# Shaping a minibinder for a Kutzneria DUF1707 protein

The target is a DUF1707 domain-containing protein from Kutzneria.

Target sequence: MVRLSNEDRERCVELLNRAVADGRLTWTEHAERVETVYAARMAEELAPVLSDLGQSGVPALPDQGEHEVAALFSKIVRVPDLSRRITVRAVFGAVVLNLAAARPGERIEVEASSFCGKVVLLVPPGAQVIDEGAAVLGKRALMNGGGSSDGPLIRVTGTTKLGNLKVYG

Starting minibinder sequence: DELEELKEILKDALLEMFGFSEEQVDDIAEVFDENKDLDPVEVLKKVEEAVIQKFPDKKYFARYFFRHFISFLRNQ

Modelled complex:
């Protein structure tokens, strides 16, 4: 039997955060398991908390052409599948989404939402970026260079709550 | 009203992330309202204390949530 450190608990919680992000846990289940992790004294108490959380991710992808990217209590950088509509969530976290592979004539749709979070979109030179999203106690800023008439079109929606969305290119 | 918007954002999180009922959320929102004269961070500390007192079976998750929420507001 091994006594848990605070670092051990934090690492376990990071795994729980990933499980919520990829749909293996509901928020309610997450809250219950976080409670259990911080109450635990010995490493053996954590095995039941994690035992059903096997491999992350694959069932979280919808088959309807949406690509979901989520950072919950974490910071991630992703190069998404540009052939699909992209949904981004940052909750107490940050997502950097690299869209630099977008080509002239392409149309990319990104729904970017945050709760106490940051979303950064990196776009190619010449991209035309249209932000149709909203902010509540937050900021959405297009800091990319000017779009060209034949550049990729990137349409951004979603809601920023207590955070920001920034577009660079 | 920025403080009222903060309260609504908090209420959404209490419903979704804590799994509280709307009645429980309303009870917590009263604590927010009773402390509106304080700085937003101090209001949230009062709310955290109330959540822990009213729902001690969620005390560790409450500390985890409010730690991140308050840290985010301080770094804005």
């Amino acid at each position: 039997m091994v006594r848990l450190s605070n670092e051990d608990r934090e690492r376990c919680v990071e795994l729980l955060n990933r499980a919520v992000a990829d749909g293996r846990l509901t928020w309610t289940e997450h809250a219950e398991r976080v409670e259990t992790v911080y109450a635990a004294r010995m490493a053996e108490e954590l095995a039941p908390v994690l035992s059903d959380l096997g491999q992350s991710g694959v069932p979280a992808l919808p088959d309807q052409g949406e690509h979901e990217v989520a950072a919950l209590f974490s910071k991630i950088v992703r190069v998404p599948d540009l052939s699909r509509r992209i949904t981004v969530r940052a909750v107490f976290g940050a997502v950097v989404l690299n869209l630099a592979a977008a080509r002239p004539g392409e149309r990319i749709e990104v729904e970017a939402s945050s709760f106490c979070g940051k979303v950064v979109l990196l776009v190619p030179p010449g991209a035309q970026v249209i932000d149709e999203g909203a902010a509540v106690l937050g900021k959405r800023a297009l800091m990319n260079g000017g779009g060209s008439s034949d550049g990729p079109l990137i349409r951004v929606t979603g809601t920023t709550k207590l955070g920001n969305l920034k577009v660079y290119g | 009203d920025e403080l009222e918007e903060l309260k609504e954002i908090l209420k959404d999180a209490l419903l979704e992330m804590f799994g509280f009922s709307e009645e429980q959320v309303d009870d917590i929102a009263e604590v927010f309202d009773e402390n509106k004269d304080l700085d937003p961070v101090e209001v949230l500390k009062k709310v955290e204390e109330a959540v822990i007192q009213k729902f001690p079976d969620k005390k560790y998750f409450a500390r985890y949530f409010f730690r991140h929420f308050i840290s985010f507001l301080r770094n804005q």

Every structure here is modelled, and every statement about binding is a prediction drawn from those models rather than a measurement.

## Helix 4 and the scaffold behind it

The first design makes the substitution H68M in binder helix 4, where the histidine rests against target F73 and F92. It is predicted to weaken binding, so the starting sequence remains the incumbent, the best design so far and the basis for the next. The variant cannot be placed reliably on the target, leaving its contacts unknown. Possibly a flat ring suits these phenylalanines better than a flexible chain does.

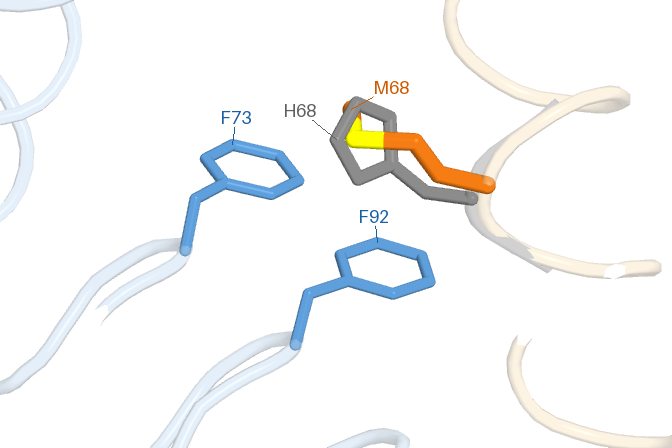
H68M beside target F73 and F92, with the old side chain in gray, the new one in orange and target residues in blue. Throughout, dashed lines are the polar contacts of just the one model drawn; a bond that most other predictions lack is treated as absent in the text.

Next comes V25A/F61Y. Binder V25, in helix 2, has no stable target contact, while F61, in helix 4, lies against target A31 and V34 and makes a backbone hydrogen bond to E35. Predicted affinity rises, and both substitutions are carried forward. Y61 keeps those contacts, and binder F69 gains target F115. Tyrosine preserves the ring while adding a hydroxyl, but either substitution could be responsible for the gain.

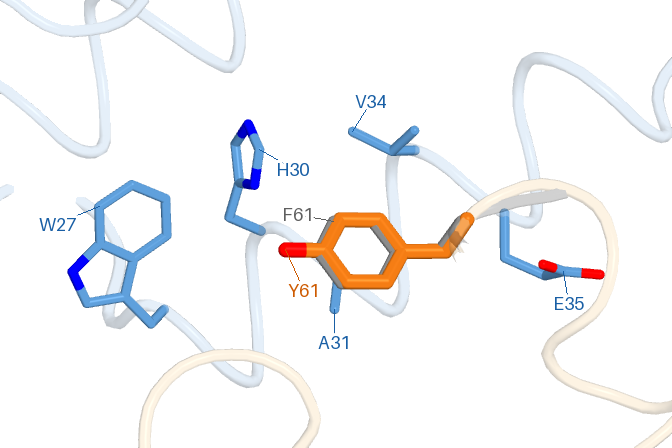
F61Y among target W27, H30, A31, V34 and E35.

In E4Q/P40K/L73I, binder E4 (helix 1) and P40 (helix 3) have no regular partner on the target, and L73 (helix 4) only grazes target L162. The design is superior by the score and becomes the incumbent. Q4 and K40 remain out of contact, while I73 settles against L162. Isoleucine's branching may fit that leucine better, although its effect is not isolated.

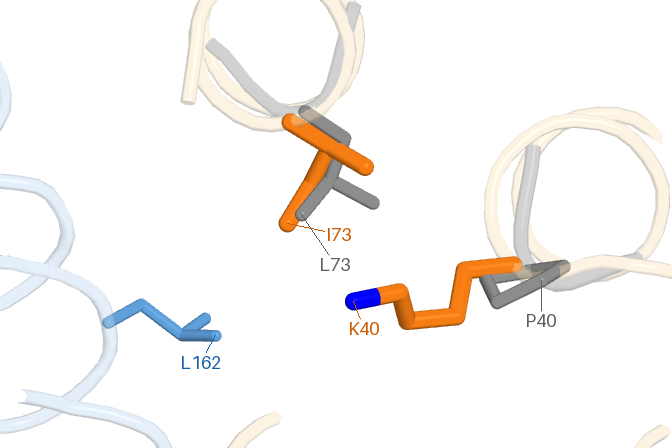
L73I and P40K, with target L162.

V51I lengthens a helix 3 side chain that does not engage the target. Computed binding is about the same, and the incumbent stays. I51 finds no target partner either, so the extra carbon appears to be merely tolerated.

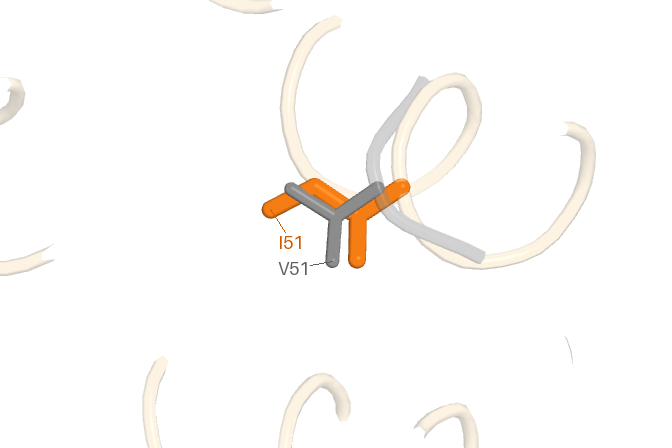
V51I, with no target residue near enough to draw.

## Around target E35 and Y38

E5K/Y60D alters both contacting helices. Binder E5, in helix 1, touches target V136 and L137. Binder Y60, in helix 4, covers target E35, Y38 and A39 and makes a backbone hydrogen bond to E35. Predicted affinity falls sharply. K5 keeps its neighbours, but D60, while retaining the backbone bond, loses A39 and brings a negative charge close to E35. Binder K59 also loses its own backbone bond to E35. Repulsion and reduced packing are plausible causes, though E5K may contribute.

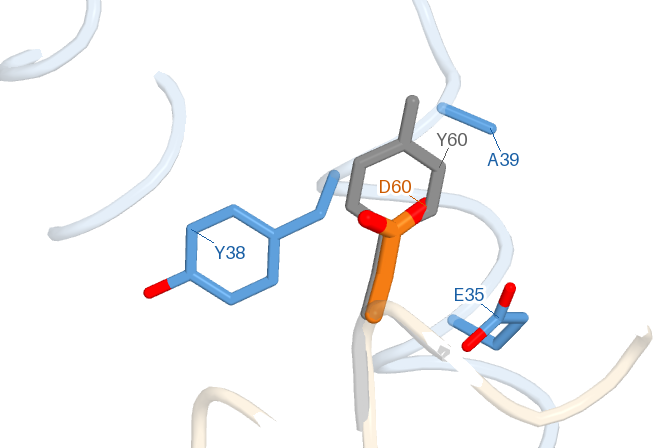
Y60D against target E35, Y38 and A39.

K36P replaces a binder loop residue that has no lasting contact with the target. It is expected to reduce affinity. P36 is also out of contact, yet the backbone bond from binder K59 to target E35 disappears. Proline restricts backbone geometry, so it may shift how the helices are presented.

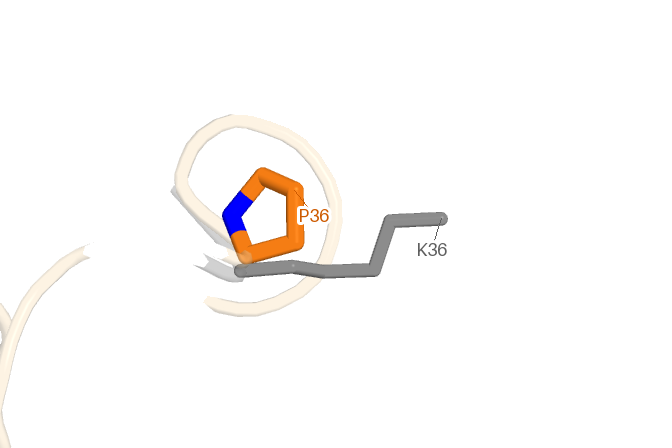
K36P, with the old binder laid onto the new pose and no target residue close enough to show.

A13V/M17Q/Y60M changes helix 1 residues A13 and M17, which touch target F115 and W27 respectively, along with Y60 over target E35, Y38 and A39. Computed binding goes down steeply. V13 and Q17 keep their partners, but M60 misses A39, and binder K59 again loses its bond to E35. Aspartate at position 60 shows the same losses, suggesting that the tyrosine ring helps seat this end of helix 4. Neither design tests that position alone.

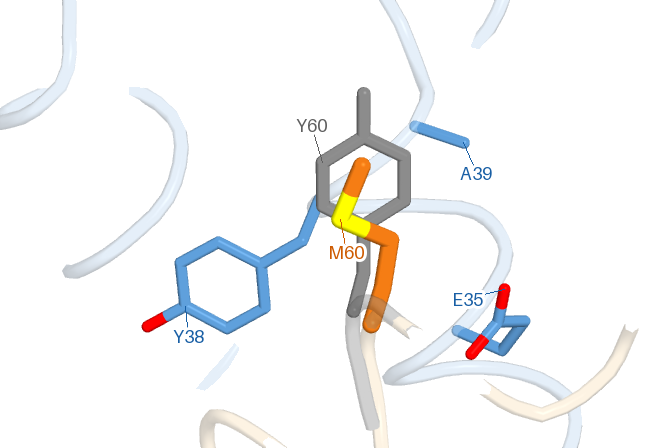
Y60M beside target E35, Y38 and A39.

R67K exchanges the helix 4 arginine that forms a salt bridge with target E10. Predicted affinity is essentially unchanged, and the incumbent keeps R67. K67 has no persistent target contact, which suggests that the bridge contributes little, as is common for ion pairs competing with water.

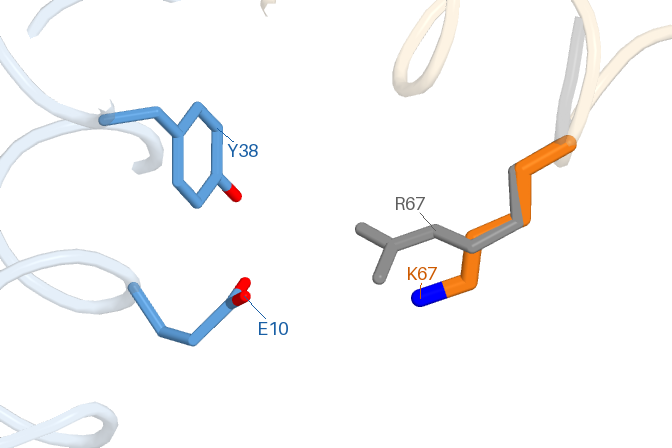
R67K with target E10 and Y38.

E48K reverses a charge in binder helix 3, at a position with no steady hold on the target. The design is level with the incumbent by the score and is not adopted. K48 gains no partner, so the target probably senses little of this charge.

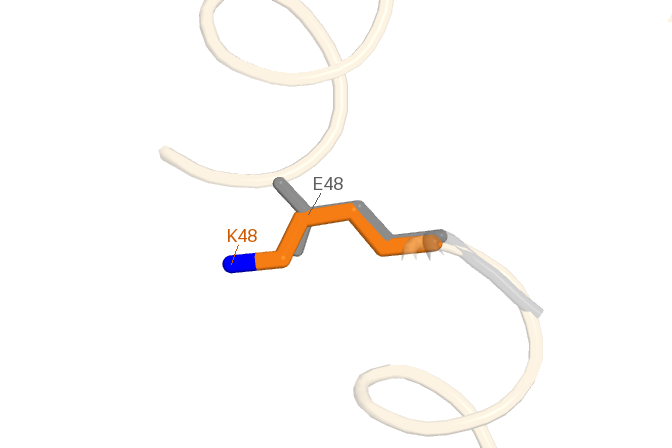
E48K, with no target residue within drawing range.

K58R/Y61V pairs a binder loop position that brushes target E35 with the tyrosine lying on target A31 and V34. It is predicted to weaken binding. R58 only skims A31, E32 and E35. V61 keeps the tyrosine's partners and backbone bond, but binder Y64 loses target V34. A smaller side chain at 61 may support the neighbouring packing less well, although R58 could share the blame.

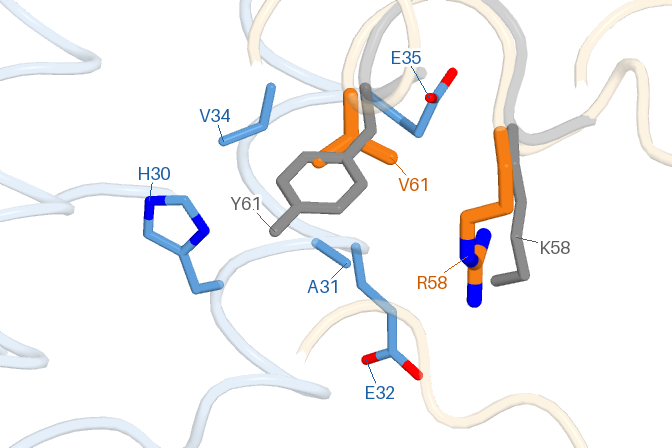
Y61V and K58R near target H30, A31, E32, V34 and E35.

## The hydrophobic patches and their edges

F69M replaces a helix 4 ring that contacts target F92, F115, C116 and L162. Computed binding holds roughly steady, so F69 stays. M69 keeps all but L162, which binder I73 also loses. Meanwhile binder L6 gains target L137, and binder F72 gains target G117. Methionine seems hydrophobic enough for this site, with the new packing perhaps offsetting the losses.

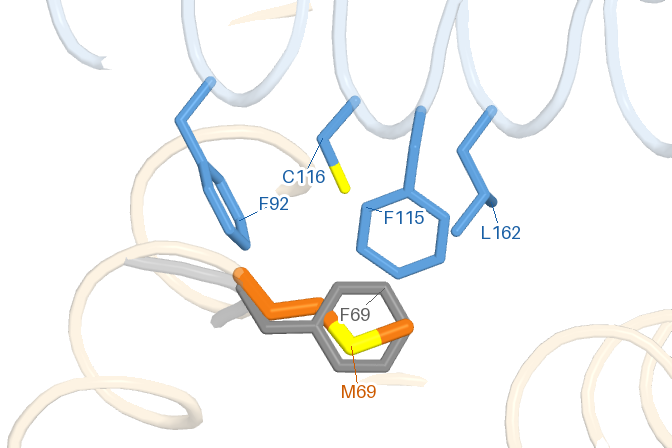
F69M among target F92, F115, C116 and L162.

Y61N puts a small polar amide in place of the binder ring over target A31 and V34. The design is far inferior by the score. N61 touches A31 and E35 and keeps the backbone bond, but loses V34. Binder E16 leaves target W27, while binder M17 gains target V91 and F115. Together with the valine variant, this single substitution suggests that the site favors a large nonpolar surface, which a backbone bond cannot replace.

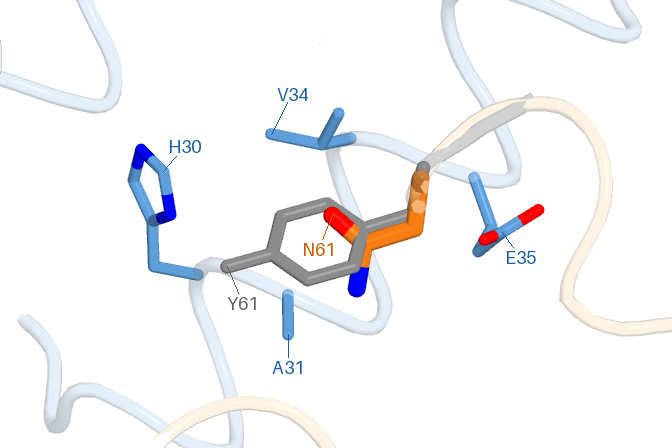
Y61N beside target H30, A31, V34 and E35.

D1S removes an acidic side chain from the binder's N terminus, where it has no stable target partner. It is expected to enhance affinity, and the design becomes the incumbent. S1 has no such partner either, so the contacts do not explain the gain.

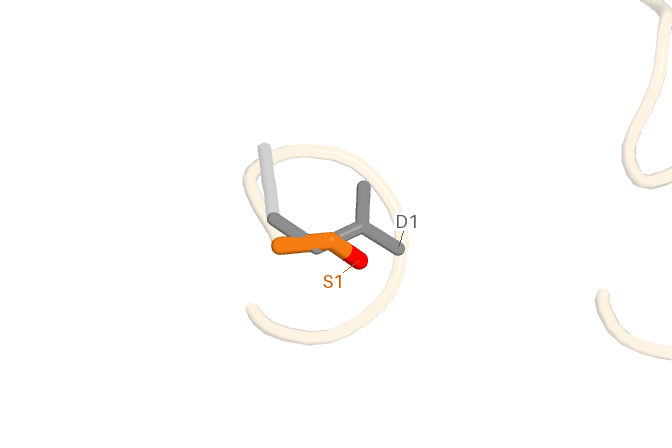
D1S, with no target residue close enough to appear.

G19L adds a bulky side chain to a binder loop whose glycine makes only glancing contact with target T28. Predicted affinity falls a long way. L19 does nestle against T28, but binder E16 loses target W27, and binder K59 loses its bond to target E35. Glycine may permit a loop shape that leucine cannot comfortably adopt, so a local contact comes at a wider cost.

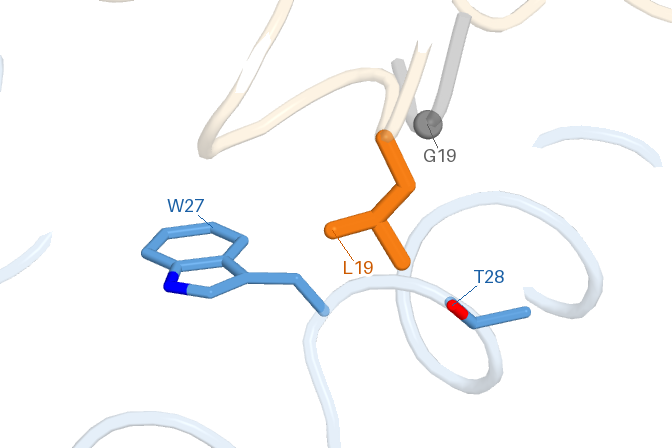
G19L next to target W27 and T28.

## The contact faces of helices 1 and 4

In D12Q/M17F/H68S, binder D12 starts with a salt bridge to target K161, M17 leans on target W27, and H68 meets target F73 and F92. Computed binding goes down. Q12 hydrogen-bonds to K161, F17 reaches W27, V91 and F115, and S68 still touches both phenylalanines. Binder E16 even gains a salt bridge to target R89. Losing the charge at 12 or the ring at 68 may outweigh these additions, but the effects cannot be separated.

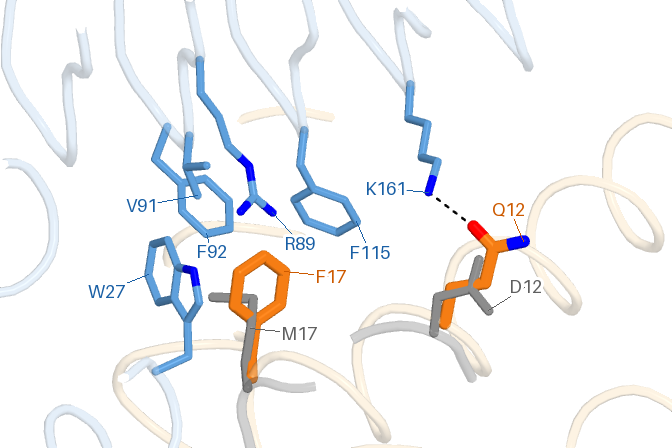
M17F and D12Q with target W27, R89, V91, F92, F115 and K161.

Y64Q/R67N changes the middle of helix 4. Binder Y64 lies against target V13, V34, Y38 and F73 and hydrogen-bonds to N17, whereas R67 in this incumbent only brushes Y38. The pair is predicted to weaken binding greatly. Q64 makes faint contact with V13, N17, V34 and F73, without the hydrogen bond, and N67 has no regular partner. Binder Y61 adds packing against target E35. Since position 67 tolerates losing its bridge in R67K, removal of the tyrosine is the likelier cause.

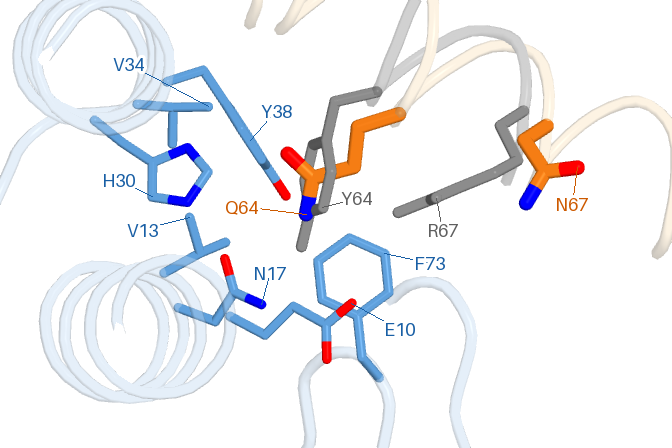
Y64Q and R67N among target E10, V13, N17, H30, V34, Y38 and F73.

I9P replaces a helix 1 residue tucked against target F115, V136, L137 and L162. It is inferior by the score. P9 keeps all but L137, while binder E2, E16 and F72 lose target L137, W27 and G163 respectively. Proline cannot donate a helical backbone hydrogen bond, so a distorted helix may account for these scattered losses.

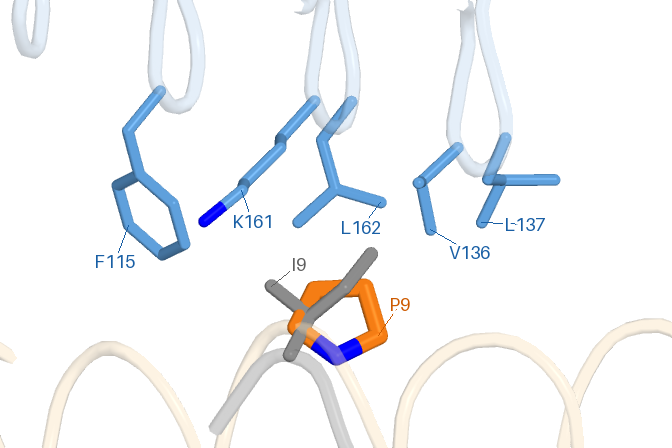
I9P with target F115, V136, L137, K161 and L162.

F65R/R67S replaces the helix 4 phenylalanine resting on target F92 and F115, together with the arginine that grazes target Y38. It is expected to reduce affinity substantially. R65 touches F73 and F92 but not F115, and S67 is out of contact. Binder M17 gains target F92 and F115, but binder I9, A13 and Y64 lose target L137, F115 and F73 respectively. Placing a charge among aromatic rings is probably costly, though R67S is not tested separately.

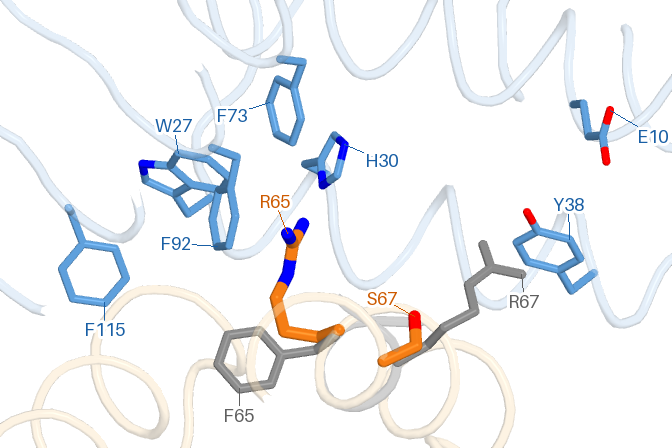
F65R and R67S with target E10, W27, H30, Y38, F73, F92 and F115.

## The whole interface

The best design overall carries D1S/E4Q/V25A/P40K/F61Y/L73I. It is far superior to the start by the score, and its interface is modelled with confidence.

Final sequence: SELQELKEILKDALLEMFGFSEEQADDIAEVFDENKDLDKVEVLKKVEEAVIQKFPDKKYYARYFFRHFISFIRNQ

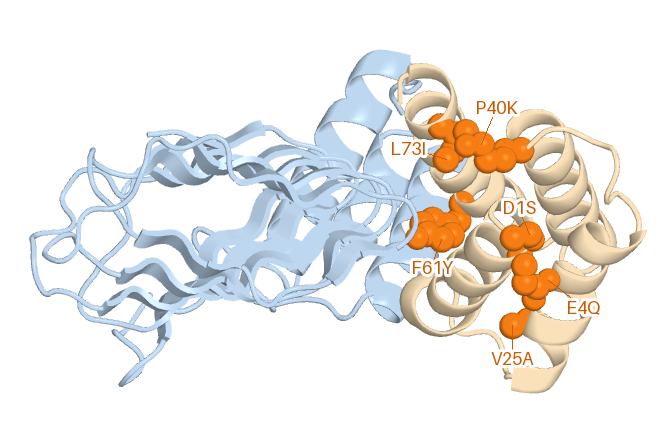
The final complex, with the target in pale blue, the binder in pale orange and side chains that differ from the start as orange spheres.

The predictions favor an aromatic face on binder helix 4. Tyrosines at 60, 61 and 64 cover the target's helical surface around A31, V34, Y38 and A39, supported by backbone bonds from binder residues 59 to 61 to target E35 and by the bond from Y64 to target N17. The evidence for a ring is most direct at 61. Further along, binder F65 and H68 suit the patch formed by target F73, F92 and F115. Position 69 accepts phenylalanine or methionine, and hydrophobic F72 and I73 meet target L162.

On helix 1, the favored design keeps hydrophobic L6 and I9 against target L137 and L162, A13 on target F115, E16 and M17 on target W27, and acidic D12 opposite target K161. Binder positions 48, 51 and 67 tolerate the single substitutions tried.

The predictions argue against small or polar replacements for the helix 4 rings, a negative charge beside target E35, a positive charge in the phenylalanine patch, proline at binder 9 or 36, and bulk at binder G19. Several of these cautions rest on combined substitutions, but overall the models favor preserving broad nonpolar packing and the backbone shape that presents it.